Phospholipase A2 and a three-helix partner: questions at the interface

The target is phospholipase A2 from Asteroidea, a group of animals better known as starfish.

Target sequence: MKIFLLLVAVTLVSGKQIGTSNILQFNSMNACSVGISYSQAISDYLGYGCYCGFGGSGTPVDETDKCCETHDNCYKAATSNGCSMIDRYTIEYDYQTITGSDGKCQITCKAQADYDANDQDAQCKAFMCNCDREGAECFAKKRPTFNPKYIGWSNLFCWW
Starting binder sequence: DDELDKLQKELEKEFNEMLEEEPNDEESQQVKKAFRKLLKQVLKLFKDLSEEEESEAEKKFLMKLLKLQVQQIKLMAKMVMKEVEEEKKQ

This is the structural model for those sequences.
């Protein structure tokens, strides 16, 4: 009974984030993939290390930070993949999250071909969704070495 | 509750003032419109998250996170407006 209520609550929250900008969708993916609350995903990853959050420089501090560097590089490629400069931070793509029998939340991006053929943003939507999905999956994979000391890490330590 | 509402009003005012310091041509107006929409989405999301919490400590934590999120959006908006301006110089 308690397990059933927990699974239902998690699934309902994950499945209802439609029509928001990709940077908010990304945090929902992080919460899903890592298995933490939305608020905790913001706290953990916005401002982590040298690359998590807006901007970045220097050597990534660990494997989680390398996930963010890769994600930042994916965003830099957005304007070569059908996105405008605005779209990188505001595009609203379609995706699904499904919690499997193992309790793990899985992310599925809508493929470009599954968007309306007349959707001029379909390429950008699919591209940005995959950037975010890969970032969220990277965070989950690297979670065993996540270190709270890098939350809110100072840029002063990111030039070397 | 009323602390969150006050913070949201302050953040929205500061955000709009930041946007008004930028050029007002058609390309810049498109950026401003997109980021005002994004700000409204953030404000609604954090209001909904706060309404789910009963703890005053968790509500204060959410307010801290809201400030962080809005600051990131400000930086994104400034960067996009700078890029649009640089593209026009071609």
């Amino acid at each position: 009974m308690k397990i059933f209520l927990l699974l239902v609550a998690v699934t309902l929250v994950s499945g209802k984030q439609i029509g928001t900008s990709n940077i908010l969708q990304f945090n929902s993916m992080n919460a899903c993939s890592v298995g933490i609350s939305y608020s905790q995903a913001i706290s953990d990853y916005l401002g982590y290390g040298c690359y998590c959050g807006f901007g970045g420089s220097g050597t990534p501090v660990d494997e989680t930070d390398k996930c963010c560097e890769t994600h930042d590089n994916c965003y830099k490629a957005a304007t070569s993949n059908g996105c405008s400069m605005i779209d990188r931070y505001t595009i609203e793509y379609d995706y699904q999250t499904i919690t499997g029998s193992d309790g793990k939340c899985q992310i599925t991006c809508k493929a470009q071909a599954d968007y309306d053929a007349n959707d001029q943003d379909a390429q950008c939507k699919a591209f940005m969704c995959n950037c975010d999905r890969e970032g969220a999956e990277c965070f989950a994979k690297k979670r065993p070495t996540f270190n709270p000391k890098y939350i809110g890490w100072s840029n002063l330590f990111c030039w070397w | 509750d009323d602390e969150l509402d006050k913070l949201q009003k302050e953040l929205e005012k500061e955000f709009n003032e930041m946007l008004e310091e930028e050029p007002n041509d058609e390309e810049s107006q498109q950026v401003k419109k997109a980021f005002r929409k994004l700000l409204k989405q953030v404000l609604k999301l954090f209001k909904d998250l706060s309404e789910e919490e009963e703890s005053e400590a968790e509500k204060k934590f959410l307010m801290k996170l809201l400030k962080l999120q809005v600051q990131q959006i400000k930086l994104m908006a400034k960067m996009v407006m700078k890029e649009v301006e640089e593209e026009k110089k071609q």

Both the structures and the binding effects discussed here are computed predictions; none has been measured.

Begin with V31, in helix 2 of the binder, which rests against I86 of the target. What should we expect from V31->A, which trims the side chain but keeps it nonpolar? The modelled interaction gets stronger, so A31 is carried forward. The smaller residue still touches I86, and nearby A34 of the binder gains a contact with T90 of the target. A plausible reading is that the smaller side chain lets the helix settle a little better here, though the change in contacts is modest.

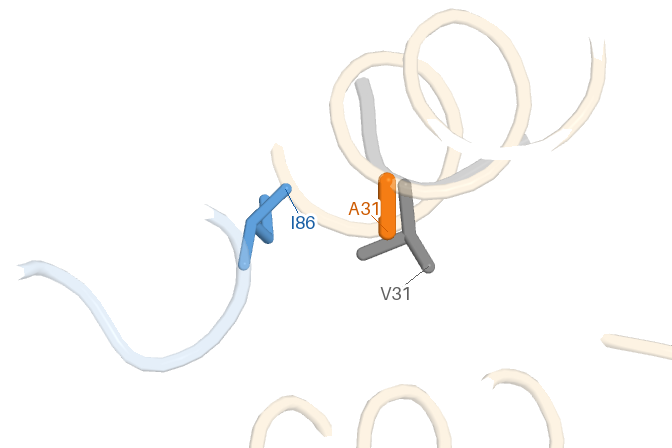
V31->A in the binder, with the old side chain in gray, the new one in orange and the target's I86 in blue. The close-ups each come from a single predicted structure, whose polar contacts are dashed; the discussion ignores those that don't recur across predictions.

Now move to helix 3, where the binder's F61 lies against S43 of the target. What happens if the ring is exchanged for a flexible, nonpolar chain, F61->M? This mutant is predicted to destabilize the complex, and F61 stays. M61 keeps no lasting contact with the target. Elsewhere, the binder's Q41 loses its hydrogen bond to the backbone of G19 and picks up one to T20. The flexible chain probably does not replace the broad face that the aromatic ring offers S43.

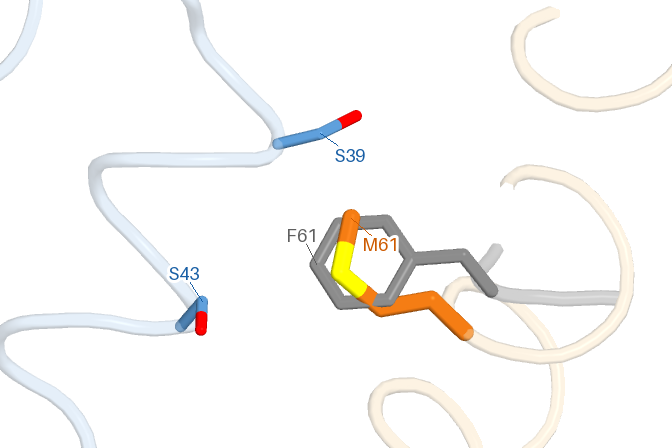
F61->M in the binder, shown with S39 and S43 of the target.

A34 sits on helix 2 and now touches T90 of the target. Is there room to reach for more, with A34->Y? The replacement weakens the modelled interaction by a large margin, so alanine is kept. Y34 does make new contacts: it reaches S21 as well as T90, and its side chain hydrogen-bonds to the backbone of Y89. But Q41 loses both its hydrogen bond to the backbone of G19 and its contact with T20, while V80 of the binder loses M85. The likely cost is bulk: a large ring where a small residue fitted appears to disturb its neighbors.

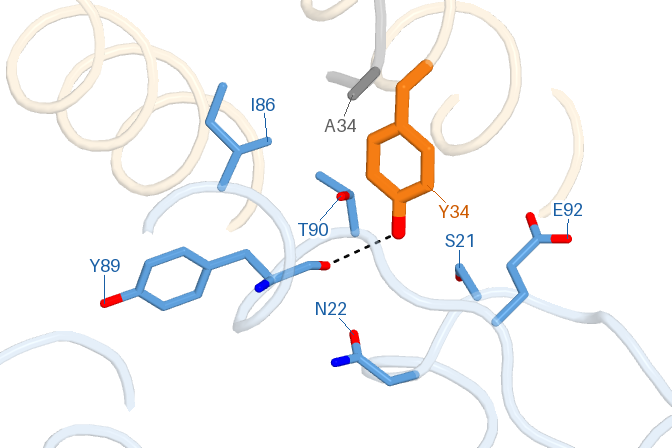
A34->Y in the binder, shown with S21, N22, I86, Y89, T90 and E92 of the target.

Return to position 61. If methionine is one test of the ring, what does a short, charged side chain do there, in F61->D? The complex is predicted to be strongly destabilized, and the running best is unchanged. The contact with S43 disappears, as it does with methionine, but the damage is larger. Aspartate has neither the ring nor the nonpolar surface, and its negative charge probably finds no compensation here.

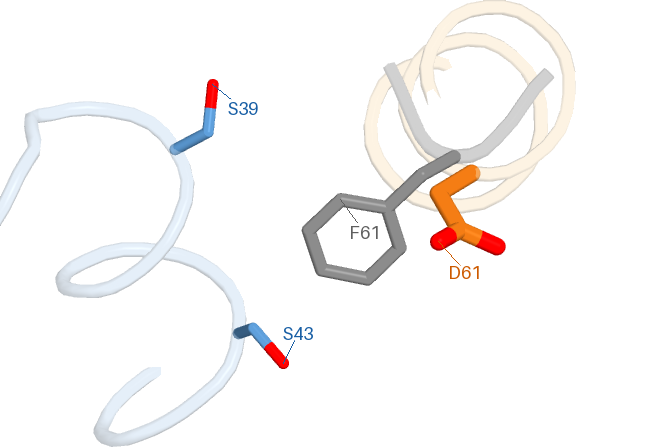
F61->D in the binder, shown with S39 and S43 of the target.

Q41, in the middle of helix 2, is the busiest polar residue we have met. It hydrogen-bonds to the backbone of G19 and S21 and to the side chains of S21 and E92, and it rests on T20, all on the target. Can a nonpolar residue of similar size stand in, as in Q41->L? The modelled interaction becomes far weaker, and glutamine remains. The mutant's binding pose is too uncertain for its contacts to be read. Still, leucine's side chain cannot form hydrogen bonds, so the loss of that polar network is a reasonable explanation.

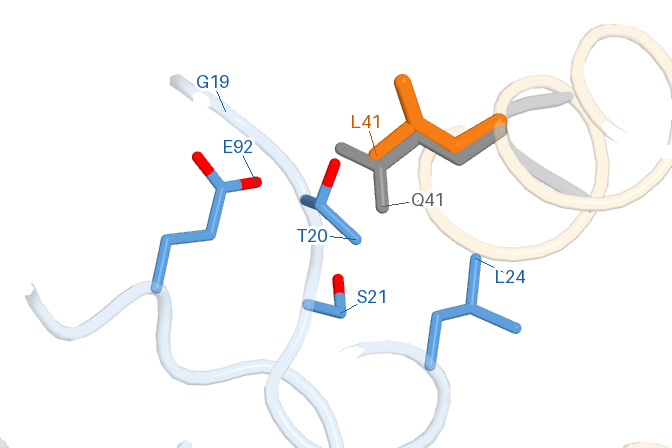
Q41->L in the binder, laid onto the earlier design's pose, with G19, T20, S21, L24 and E92 of the target.

What if three positions change together: L49->D on helix 2, with L65->A and V84->T on helix 3? This mutant is predicted to destabilize the complex severely, and none of the three is adopted. D49 loses the contact that L49 makes with Y38 of the target. A65 still touches S39 and I42 but no longer S43. Position 84 only grazes M85, before and after. Farther off, Q41 loses its hydrogen bond to S21, Q72 its bond to the backbone of F54, and M76 its contact with F54, while F46 gains Y38 and F61 gains S39 and Q40. Putting a charge at 49 and removing bulk at 65 both look unfavorable, but the trio cannot tell us how to divide the blame.

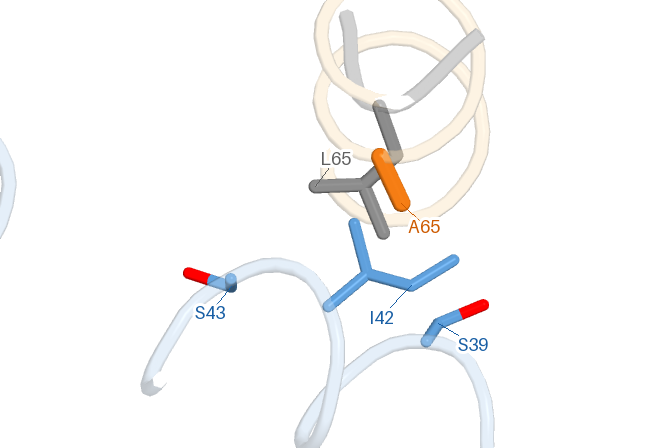
L65->A, one of three replacements in this mutant, shown with S39, I42 and S43 of the target.

L38, on helix 2, makes only light contact with S21, Y89 and T90 of the target. Does so slight a touch matter enough for L38->A to be felt? It does: the modelled interaction gets much weaker, and leucine stays for now. A38 keeps only a faint contact with S21 and loses Y89 and T90. The lost nonpolar surface may contribute, although such light contacts hardly account for so large an effect.

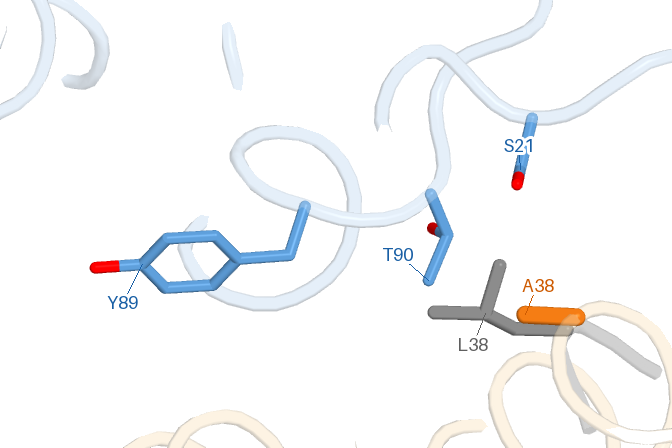
L38->A in the binder, shown with S21, Y89 and T90 of the target.

Farther along helix 2, the ring of F46 rests on I42 of the target. Would a smaller nonpolar side chain do the same work, in F46->V? The replacement is predicted to destabilize the complex strongly, so F46 is retained. No dependable pose emerges for the mutant, which leaves its new contacts unknown. Valine is nonpolar too, so the probable shortfall is size: it offers I42 much less surface than phenylalanine.

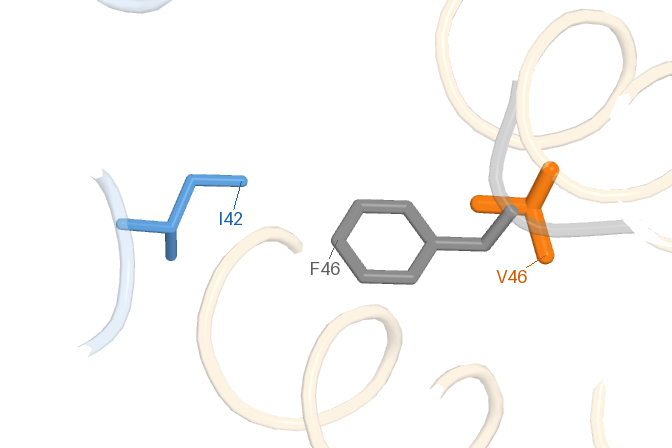
F46->V in the binder, shown with I42 of the target.

M76, in helix 3, touches I23, F54 and Y89 of the target. What might an aromatic side chain with a polar end do in its place, as in M76->Y? The modelled interaction gets stronger, and Y76 joins A31 in the running best. Y76 keeps I23 and Y89, gives up F54, and gains a hydrogen bond from its side chain to the backbone of G53. Around it, Q71 now touches F54, and the hydrogen bond of Q72 shifts from the backbone of F54 to that of G53. There are losses as well: Q41 no longer bonds to the side chain of S21, and M79 leaves F54. Tyrosine's mix of ring and polar group seems well matched to a site with both nonpolar side chains and exposed backbone.

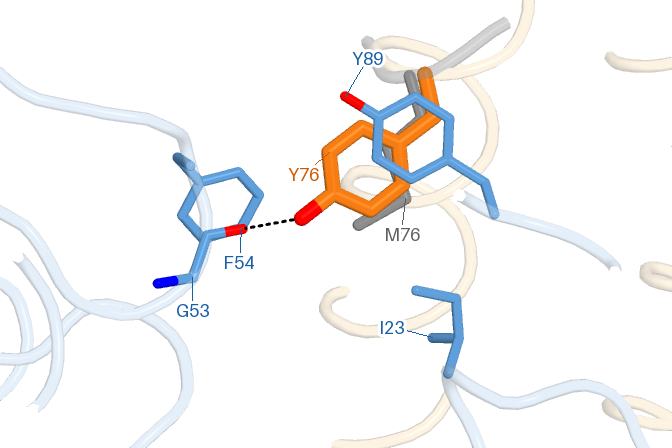
M76->Y in the binder, shown with I23, G53, F54 and Y89 of the target.

E58 stands near the start of helix 3 and has no lasting contact with the target. Is such a position free to change, say by E58->L? The mutant is predicted to bind far more weakly, and glutamate stays. Since E58 touches nothing steadily and the new pose is unreliable, the contacts do not explain this result. It is a useful warning that a residue outside the contact list is not necessarily a spare one.

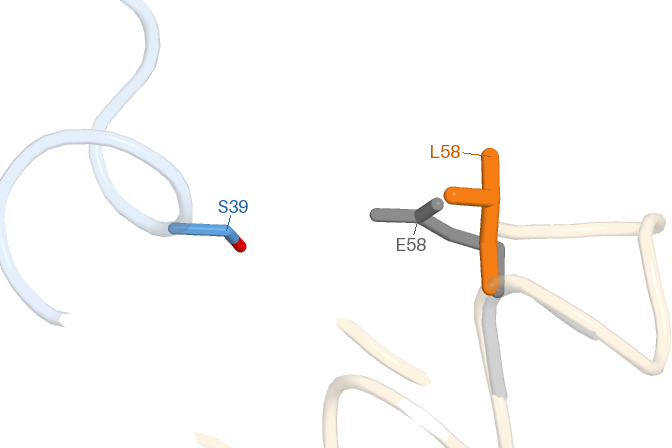
E58->L in the binder, laid onto the earlier design's pose, with S39 of the target.

Now consider one face of helix 3, changed at three places: Q69->S, Q72->W and L75->W. Can two large rings make up for two lost glutamines? The complex is predicted to be greatly destabilized, and all three original residues remain. In the running best, Q69 touches L24 and L46 and hydrogen-bonds to N27; Q72 touches L46, G53 and F54 and bonds to the backbone of G53; L75 rests on F54. The mutant has no trustworthy pose. Lost polar partners and excess bulk are both possible causes, and the combination does not separate them.

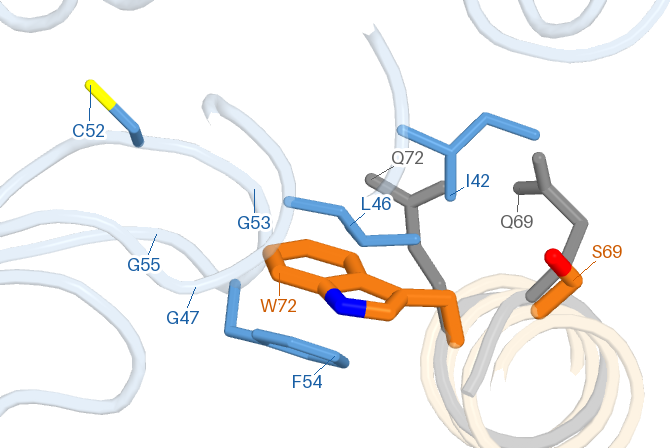
Q72->W and Q69->S in the binder, laid onto the earlier design's pose, with I42, L46, G47, C52, G53, F54 and G55 of the target.

Another trio spans both helices: Q41->I, L68->V and Q72->S. Does it fare differently? No, the modelled interaction is again far weaker, and the running best stands. Q41 bonds to the backbone of G19 and S21 and to E92, Q72 bonds to the backbone of G53, and L68 rests on L46 and F54. With no reliable pose for the mutant, we can say only that isoleucine cannot replace the hydrogen bonds of Q41. How much each replacement costs stays open.

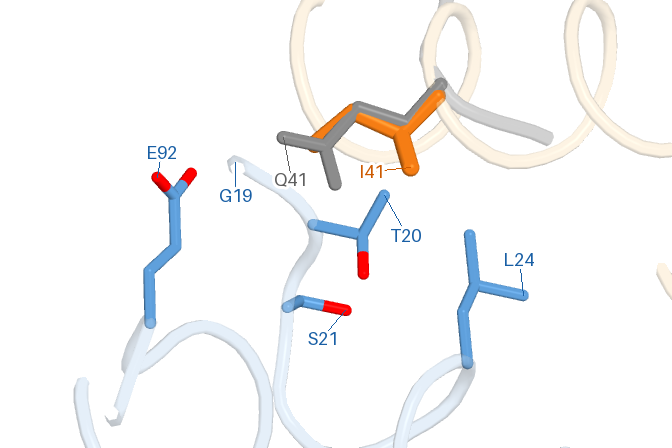
Q41->I, one of three replacements in this mutant, laid onto the earlier design's pose with G19, T20, S21, L24 and E92 of the target.

V42, beside Q41 on helix 2, rests on L24 of the target. Can it take one more carbon, V42->I? The replacement is predicted to destabilize the complex, and valine is kept. I42 of the binder still touches L24, so the direct contact survives. What disappears is at its neighbors: the hydrogen bonds from Q41 to the backbone of G19 and from Q72 to the backbone of G53. Perhaps the added bulk slightly shifts the fit on which those bonds depend.

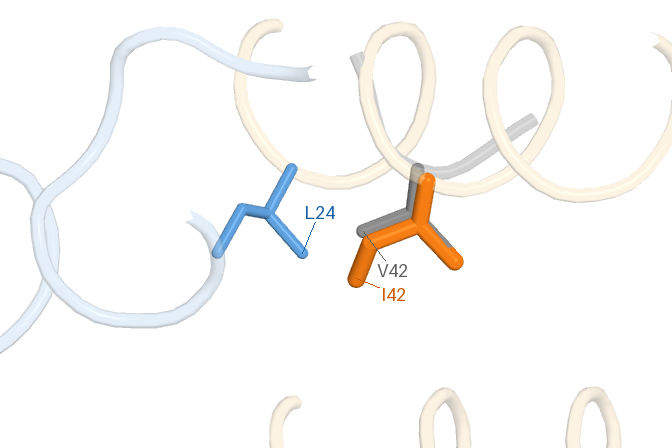
V42->I in the binder, shown with L24 of the target.

L68, on helix 3, touches L46 and F54 of the target. Tyrosine helps at position 76; does it also help here, as L68->Y? Here it weakens the modelled interaction greatly, and leucine stays. The new pose is too doubtful to interpret. The old surroundings are nonpolar side chains, so a larger residue with a polar group is probably a poor match.

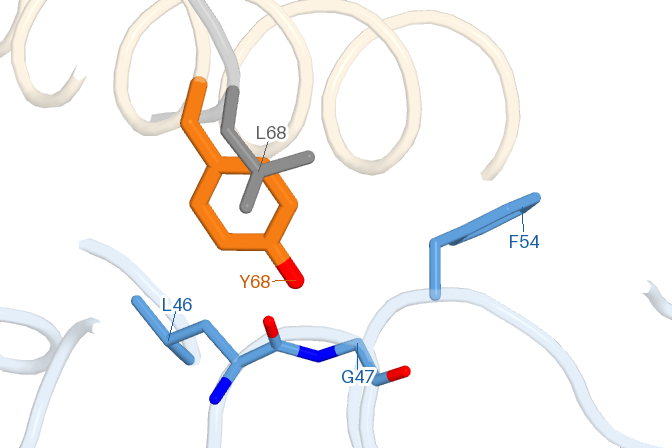
L68->Y in the binder, shown with L46, G47 and F54 of the target.

What about a third trio, Q41->Y, Q71->S and Q72->M? It is predicted to destabilize the complex by a large margin, and all three glutamines remain. Before the change, Q41 holds its bonds to G19, S21 and E92, Q71 rests on F54, and Q72 combines contacts to L46, G53 and F54 with a bond to the backbone of G53. Afterward no confident arrangement is available. Tyrosine can form hydrogen bonds, but its size and shape differ greatly from glutamine's, which may matter; the trio alone cannot settle it.

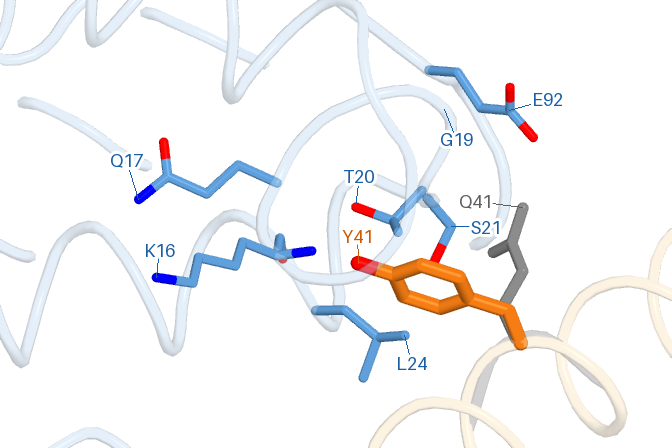
Q41->Y, one of three replacements in this mutant, laid onto the earlier design's pose with K16, Q17, G19, T20, S21, L24 and E92 of the target.

Can one member of that trio be judged by itself, through Q72->M? Yes, and this single replacement is enough to make the modelled interaction far weaker, so Q72 stays. Methionine is similar in length and could in principle touch L46 and F54, but its side chain cannot reproduce the hydrogen bond to the backbone of G53. That loss is the likeliest reason, though the mutant's pose is too uncertain to confirm it.

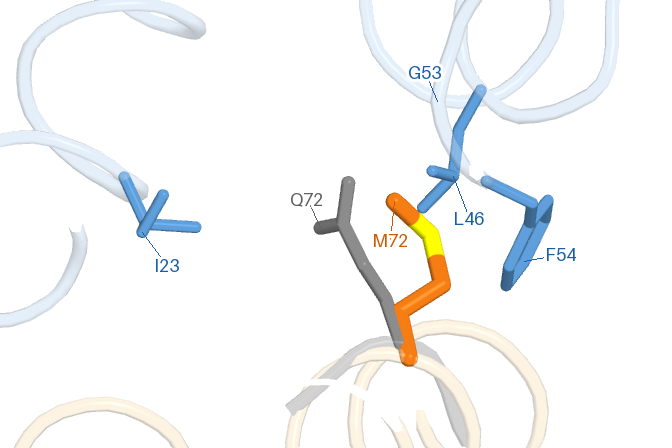
Q72->M in the binder, laid onto the earlier design's pose, with I23, L46, G53 and F54 of the target.

Does the neighboring Q69 need its polar group as well, or will Q69->L serve? The mutant is predicted to bind more weakly, and glutamine is kept. L69 still touches L46 but loses L24 and the hydrogen bond to N27. The surroundings rearrange: Q41 gains a bond to S21, Y76 gains F54, and the bond of Q72 moves from the backbone of G53 to that of F54, while Q71 leaves F54 and Q72 leaves G53. Those gains do not offset the change, perhaps because N27 is left without its polar partner.

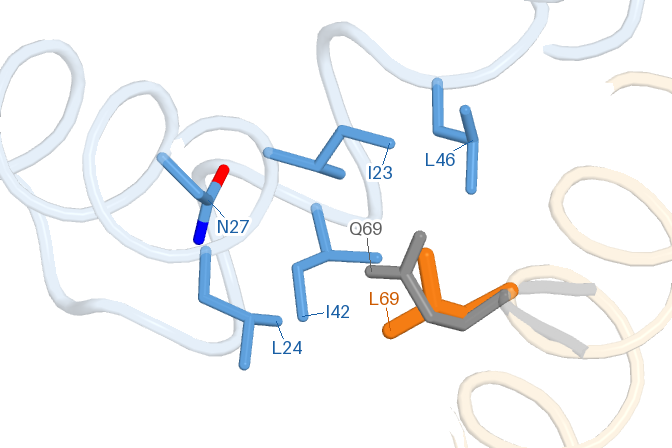
Q69->L in the binder, shown with I23, L24, N27, I42 and L46 of the target.

Finally, what do L38->V, F61->H and V84->I do together? The modelled interaction gets stronger, and all three are carried forward. V38 rests on S21 and T90, where L38 makes only light contact with S21, L24, Y89 and T90. H61 touches S43 more lightly than F61 does, I84 still only grazes M85, and I73 of the binder gains I23. The firmer contact at 38 may help, but no mutant isolates any of the three, so the credit stays shared.

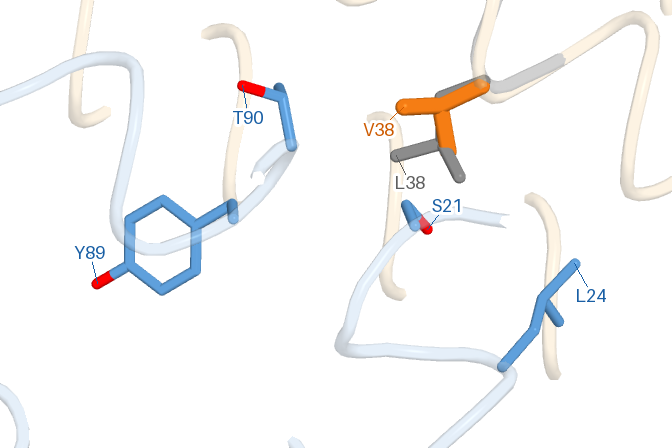
L38->V, one of three replacements in this mutant, shown with S21, L24, Y89 and T90 of the target.

This last mutant is the overall best. It differs from the start by V31->A, L38->V, F61->H, M76->Y and V84->I, and it is predicted to bind far better than the starting design, with a confidently modelled interface.

Final binder sequence: DDELDKLQKELEKEFNEMLEEEPNDEESQQAKKAFRKVLKQVLKLFKDLSEEEESEAEKKHLMKLLKLQVQQIKLYAKMVMKEIEEEKKQ

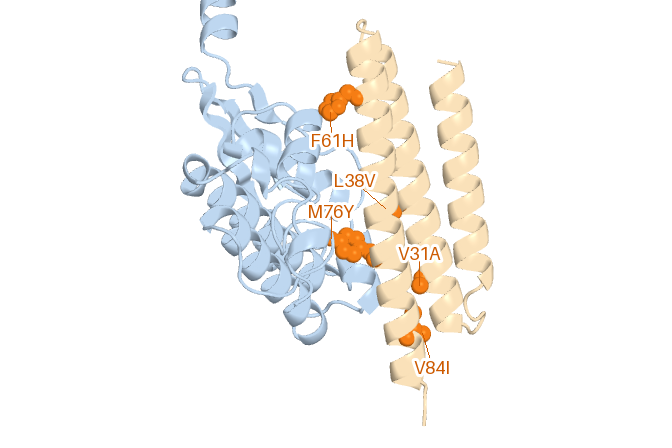
The whole final complex, with the target in pale blue, the binder in pale orange and the side chains that differ from the start as orange spheres.

What, then, does this target want from a binder? The predictions favor two helices that join nonpolar contacts to well-placed polar ones. On helix 2, position 41 calls for glutamine, to bond with the S21 backbone and E92; every nonpolar or aromatic substitute tried there accompanies a large loss, though only leucine is tested alone. Positions 31 and 34 favor small alanines, and 42 favors valine over isoleucine. Position 46 needs the broad ring of phenylalanine against I42. Position 38 suits a branched or larger nonpolar residue better than alanine, with valine's benefit known only in company.

On helix 3, glutamine is favored at 72 for the G53 backbone and at 69 for N27, while leucine suits 68, against L46 and F54. Tyrosine is favored at 76, where it meets I23, Y89 and the G53 backbone. At 61, an aromatic side chain looks preferable to methionine or aspartate, but histidine is tested only alongside other changes.

What is best avoided is trading the central glutamines for nonpolar residues, forcing bulk in at 34, or assuming that a residue without contacts, such as E58, can be changed freely.